A helical minibinder against shikimate kinase from Nitrospinota

The binder covered a broad face of shikimate kinase from Nitrospinota, made up of several helices and their neighboring loops. Basic side chains lined much of this surface, with an acidic cluster to one side and some nonpolar patches among the charges.

Target sequence: MNIVLMGYRGTGKSVVGKILSKQLKRPLFSIDRMIMEDAGCDISDIVEQCGWPRFREMEADVVSRVAVRDGCIIDCGGGVVLNPDNVELLKRNGKVVLLDASLEVILERLQRGRDRPPLTEGLSFEEEQKKVYEERAPLYSAVADMVCDTSRARPGQTVQQIIERMHNYGWI

Starting binder: SRRRRELERQLDRLERAKSAVMRFLRRQLTAAQRRGDPRTAERIRELRMAIYRLYEALEEAFVELIEEEER

Here is the predicted structure of the unmutated complex.
Amino acid sequence: MNIVLMGYRGTGKSVVGKILSKQLKRPLFSIDRMIMEDAGCDISDIVEQCGWPRFREMEADVVSRVAVRDGCIIDCGGGVVLNPDNVELLKRNGKVVLLDASLEVILERLQRGRDRPPLTEGLSFEEEQKKVYEERAPLYSAVADMVCDTSRARPGQTVQQIIERMHNYGWI
Amino acid sequence: SRRRRELERQLDRLERAKSAVMRFLRRQLTAAQRRGDPRTAERIRELRMAIYRLYEALEEAFVELIEEEER
Repeated sequence: MNIVLMGYRGTGKSVVGKILSKQLKRPLFSIDRMIMEDAGCDISDIVEQCGWPRFREMEADVVSRVAVRDGCIIDCGGGVVLNPDNVELLKRNGKVVLLDASLEVILERLQRGRDRPPLTEGLSFEEEQKKVYEERAPLYSAVADMVCDTSRARPGQTVQQIIERMHNYGWI
Repeated sequence: SRRRRELERQLDRLERAKSAVMRFLRRQLTAAQRRGDPRTAERIRELRMAIYRLYEALEEAFVELIEEEER
């Protein structure tokens, strides 16, 4: 059974995934990293050159390759949840752990990582992120098997919560 | 522990520094594209990928140090 990490950028998901991988002794696959290695360039460069529809095709292709594995930790980019086929594949042999945070905390953290093309013309950075948050929150809520709030937790504390709850749920 | 919390703070600082560098290089990429300089644009894309890989390696190393503090 795979552990599928989902959540907004800025929730510490990458670090949480790495710590989980070490403590559970499970391989970590980052979907965004695999896309970038396949393309030979950063995601924002891919989107600028090829557009969002092509990026979403590459994303779905990588999801199909990792979802068939077992006993892995899969770190999903923020847009993976937008495609129900991705979710279906990942949930066949996986449990979804949503790393969540308040919109205020997400906005503070995303100011630091603002290096991708805007999704929507004519909106401020905050307006765009609020729109993304509102659009994606119900999707995350519908698919998550576990929700962890990272607003006031360090990555190690988040990992400890995940592992404790995995034991309580009988997942490990 | 105090040492573990210090390592976690430094990891957060590393994330912020990486983001700042990537944002700067994105601006340089846009400028090269606007002036029609594809050689510079290609070099900047390669540099952005190299920075990404360096950051991943540094993050991995910090995670190793954090995990060692638990022993």

The 71-residue binder laid two helices against this face. Each design carried one substitution and was compared with the incumbent, the best design up to that point. All structures were models, and any gain, loss or preservation of binding was computed rather than measured.

1. V63A came out ahead in the prediction. In the binder's second helix, Val63 had rested against the target's Lys18 and Ile19, and alanine reached both of them plus Lys22. Binder Ile66 also met Ile19, although Glu67 lost its hydrogen bond to the target's Gln23. The smaller side chain may have let the helices settle together more comfortably. This design became the incumbent.

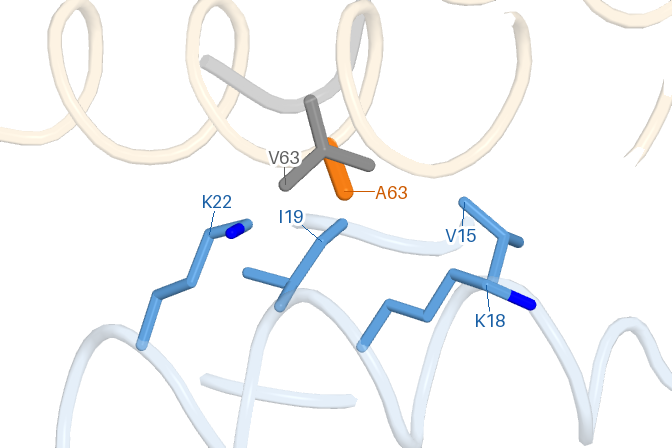
V63A beside target Val15, Lys18, Ile19 and Lys22, with the old side chain gray, the new one orange and target residues blue. Only one of the repeated predictions is pictured each time, with dashes for its possible hydrogen bonds; the text follows the consensus of the predictions, so the two can differ.

2. E70L ranked far higher. Near the end of the second helix, Glu70 had lain against the target's Gly156 and Gln160, hydrogen-bonding to the latter. Leucine gave up that bond, kept both neighbors and added Gln23 and Val159. The site probably suited a nonpolar group that could cover the valine without the cost of stripping water from a carboxylate. V63A/E70L was carried forward as the incumbent.

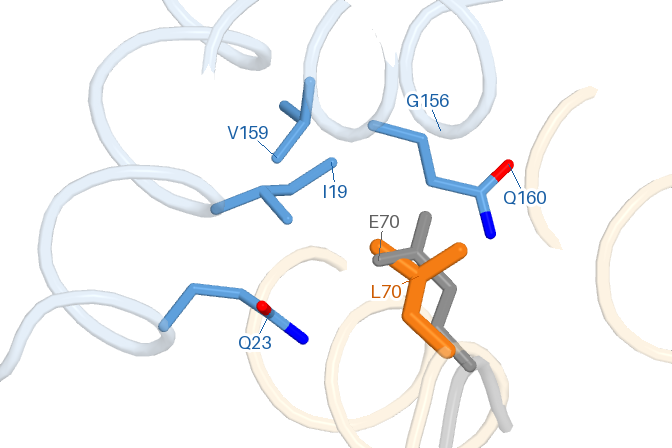
E70L with target Ile19, Gln23, Gly156, Val159 and Gln160.

3. Y52F left the ranking essentially unchanged. In the second helix, either ring lay against the target's Arg33 and Met36, so the tyrosine hydroxyl appeared to add little. The incumbent kept Tyr52.

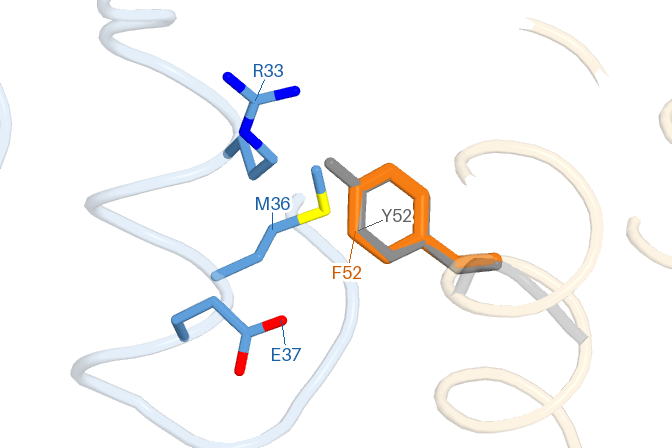
Y52F next to target Arg33, Met36 and Glu37.

4. R4A ranked about level with the incumbent and was not kept. Arg4, early in the first helix, had only grazed the target's Gly156, Gln157 and Gln160, and alanine made no lasting contact. There was apparently little to lose here.

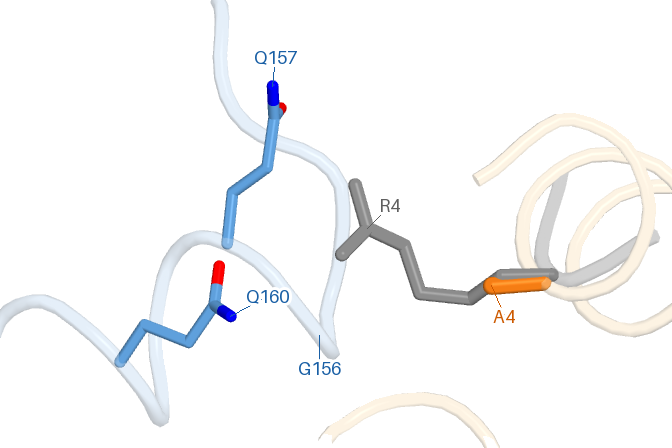
R4A near target Gly156, Gln157 and Gln160.

5. With R16T, the prediction hardly moved. Threonine leaned on the target's Arg112 from the first helix, as Arg16 had. Removing a positive charge beside another might have been expected to help, but no benefit emerged and Arg16 stayed.

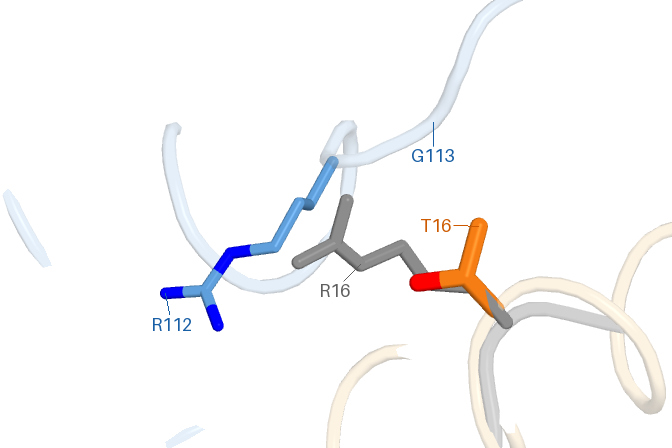
R16T alongside target Arg112 and Gly113.

6. R48A ranked worse. From the second helix, Arg48 had formed salt bridges with the target's Asp42 and Asp45 and a hydrogen bond with Ser44, whereas alanine only brushed Asp42. Binder Arg53 also lost its salt bridge to target Glu37, and Met49 and Tyr52 each lost a packing partner. The arginine seemed to secure this end of the interface, and it was retained.

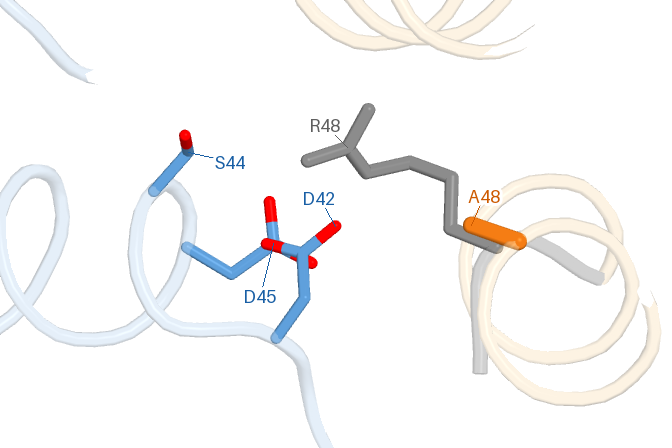
R48A facing target Asp42, Ser44 and Asp45.

7. L70S came out far behind in the prediction. Where leucine had covered the target's Gln23, Gly156, Val159 and Gln160, serine scarcely reached Gln23. Salt bridges gained elsewhere did not compensate. With both glutamate and serine faring much worse than leucine, nonpolar bulk looked like the requirement, and Leu70 stayed.

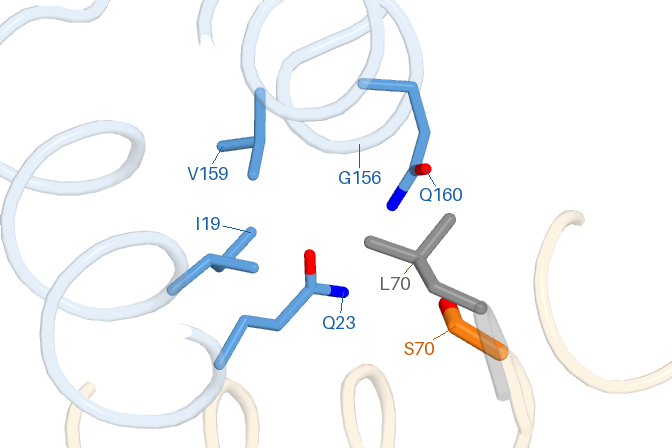
L70S with target Ile19, Gln23, Gly156, Val159 and Gln160.

8. E59K ranked far lower and was discarded. Glu59, in the second helix, had hydrogen-bonded to the target's Ser14, formed a salt bridge with Lys18 and nestled against both and Val15. Lysine kept a hydrogen bond to Ser14 but lost Val15 and set a positive charge against Lys18. Binder Glu56 also lost its salt bridge to target Arg33. Trading attraction for repulsion was the likely reason for so large a drop.

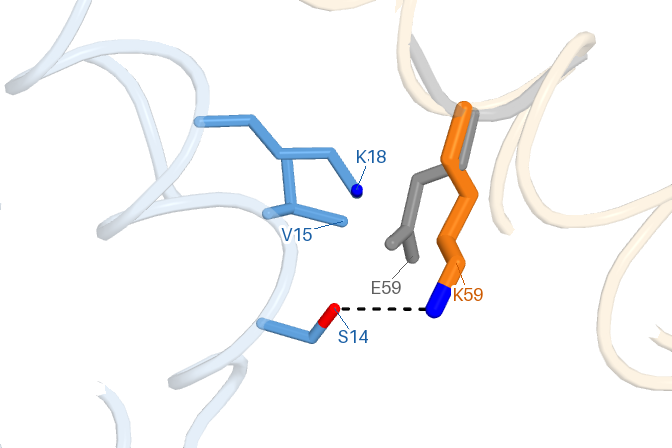
E59K opposite target Ser14, Val15 and Lys18.

9. R16Q made no appreciable difference to the ranking. Glutamine rested on the target's Arg112 just as arginine and threonine had, which suggested a contact fairly indifferent to charge and length. The incumbent stood.

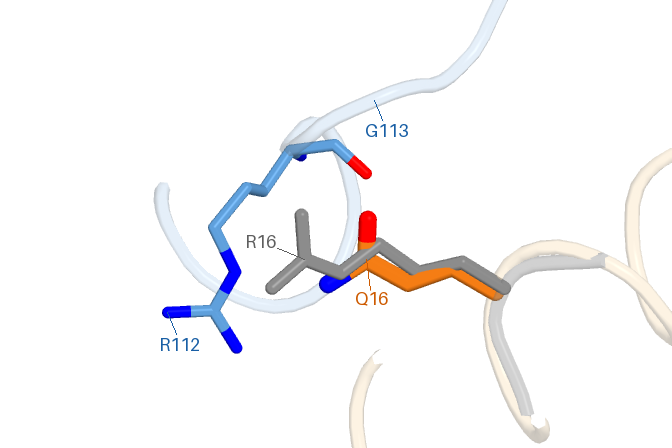
R16Q alongside target Arg112 and Gly113.

10. E59D ranked below the incumbent. Aspartate still touched the target's Lys18, but the salt bridge was gone, as were the contacts with Ser14 and Val15. Negative charge alone was evidently insufficient, probably because a side chain one carbon shorter could not place its carboxylate well. Glu59 remained.

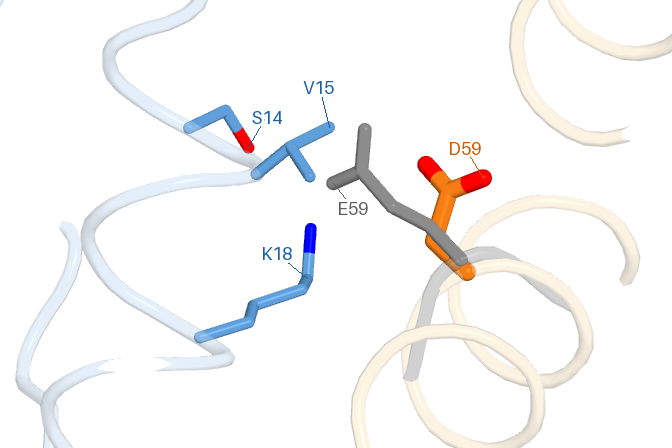
E59D opposite target Ser14, Val15 and Lys18.

11. R23H ranked neither higher nor lower to any real degree. In the starting model, this first-helix arginine had hydrogen-bonded to the target backbone at Gln111 and Arg112, but in the incumbent it merely skimmed Arg114 and Asp115. Histidine found no consistent partner, at little apparent cost, and was not adopted.

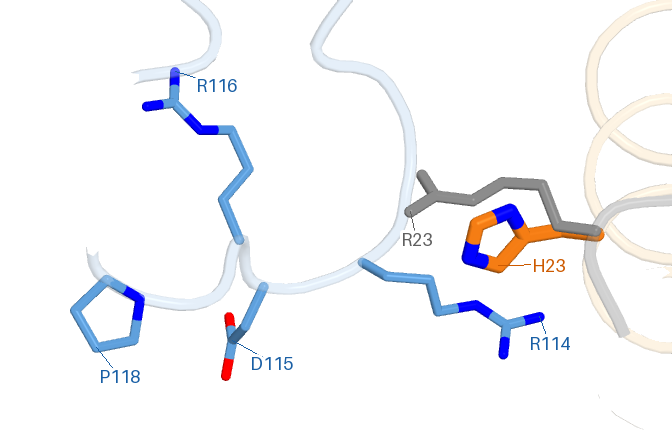
R23H near target Arg114, Asp115, Arg116 and Pro118.

12. For E67A, the prediction was about even. In the incumbent, Glu67 of the second helix lay against the target's Ile19, Lys22 and Gln23 and had regained its hydrogen bond to Gln23. Alanine lost that bond and Ile19 but kept touching the other two. The lost contacts were either minor or offset by new ones elsewhere, and Glu67 was left in place.

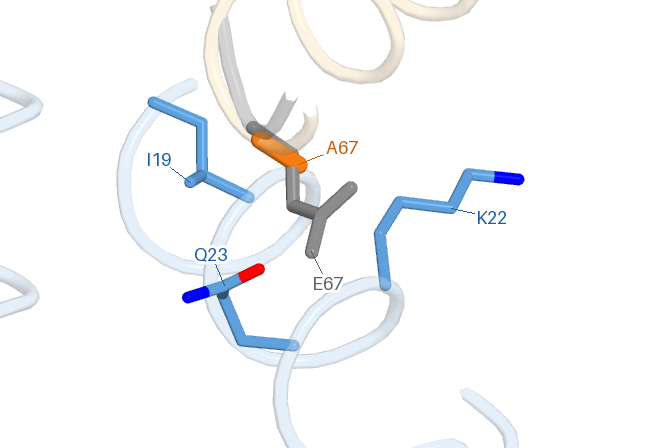
E67A against target Ile19, Lys22 and Gln23.

13. E8Q came out behind in the prediction and was dropped. Both side chains reached from the first helix to the target's Arg154 and Pro155 and hydrogen-bonded to the Gly156 backbone, so the local contacts did not explain the result. Lost attraction to Arg154 was plausible, since Glu8 formed a salt bridge with it in some other models. Binder Ala63 and Leu70 also slipped off target Ile19 and Val159, respectively.

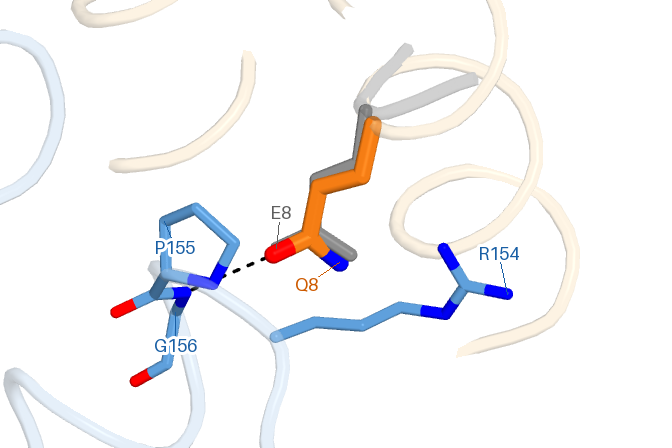
E8Q beside target Arg154, Pro155 and Gly156.

14. E59I ranked worse, leaving the incumbent in place. Isoleucine touched only the target's Lys18 and could offer neither a salt bridge to it nor a hydrogen bond to Ser14. Taken with lysine and aspartate, this implied that the site needed glutamate's charge and reach together.

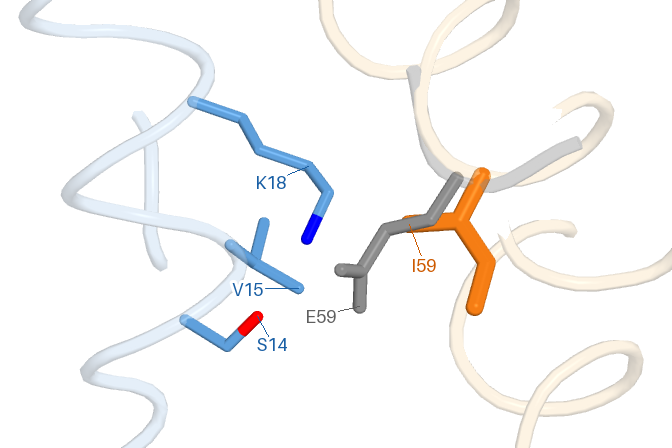
E59I opposite target Ser14, Val15 and Lys18.

15. L29H finished roughly level in the ranking. Leucine and histidine alike sat on the fringe of the interface in the first helix, in only glancing contact with the target's Asp45 and Glu48. Some packing by binder Met49 and Tyr52 was lost or shifted without clear consequence. Leu29 was kept.

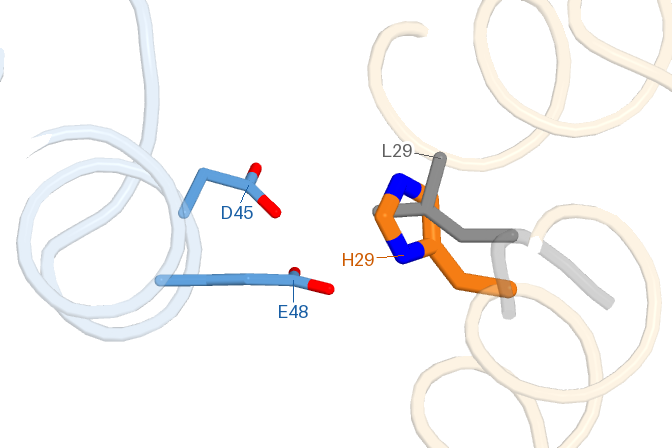
L29H near target Asp45 and Glu48.

16. R23A ranked much the same as the incumbent and did not replace it. Arginine's faint contact with the target's Arg114 and Asp115 shrank to a faint one with Asp115 alone. As with histidine, the result suggested that this side chain carried little of the interface.

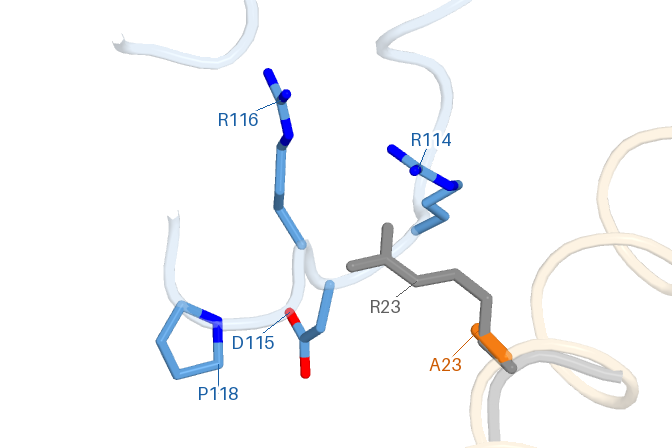
R23A near target Arg114, Asp115, Arg116 and Pro118.

17. E64I produced no clear change in rank and was not taken up. Either side chain lay against the target's Lys22 from the second helix. Glu64 had formed a salt bridge with that lysine at the start but not in the incumbent, which may be why its charge was dispensable.

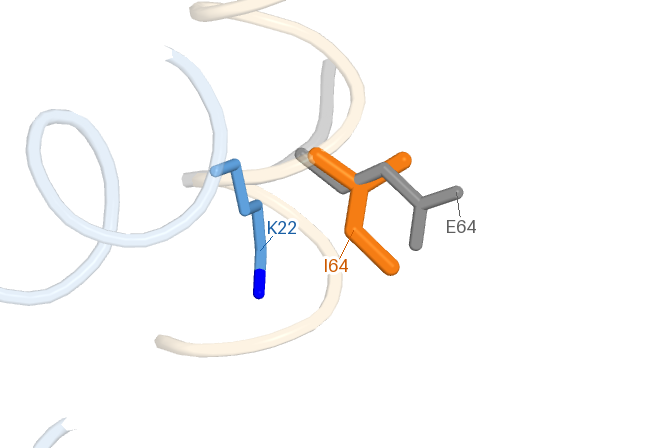
E64I beside target Lys22.

The best design overall was V63A/E70L. It ranked far higher than the starting binder, and its interface was predicted with confidence.

Final binder: SRRRRELERQLDRLERAKSAVMRFLRRQLTAAQRRGDPRTAERIRELRMAIYRLYEALEEAFAELIEEELR

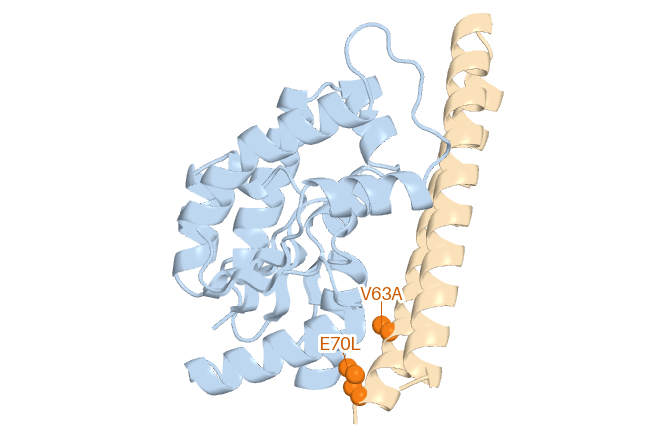
The final complex, with the target pale blue, the binder pale orange and the side chains changed by V63A/E70L shown as orange spheres.

For this target, the predictions favored a binder that combined close packing with a few well-placed charges. They preferred leucine at binder position 70, covering the target's Gln23, Gly156, Val159 and Gln160, and alanine over valine at 63, against Lys18 and Ile19. They called for glutamate at 59 to engage Ser14 and Lys18, arginine at 48 for the acidic pair Asp42 and Asp45, and glutamate rather than glutamine at 8, near Arg154. Either aromatic ring tried at 52 served against Arg33 and Met36. Binder Arg26, Met49, Arg53, Glu56 and Glu60 also made contacts in the model, but their importance went untested.

Binder positions 4, 16, 23, 29, 64 and 67 tolerated the substitutions tried without gaining from them. The changes to avoid, by these predictions, were a small polar or acidic residue at 70, truncation of Arg48, neutralization of Glu8, and a shorter, nonpolar or, above all, positively charged side chain at 59.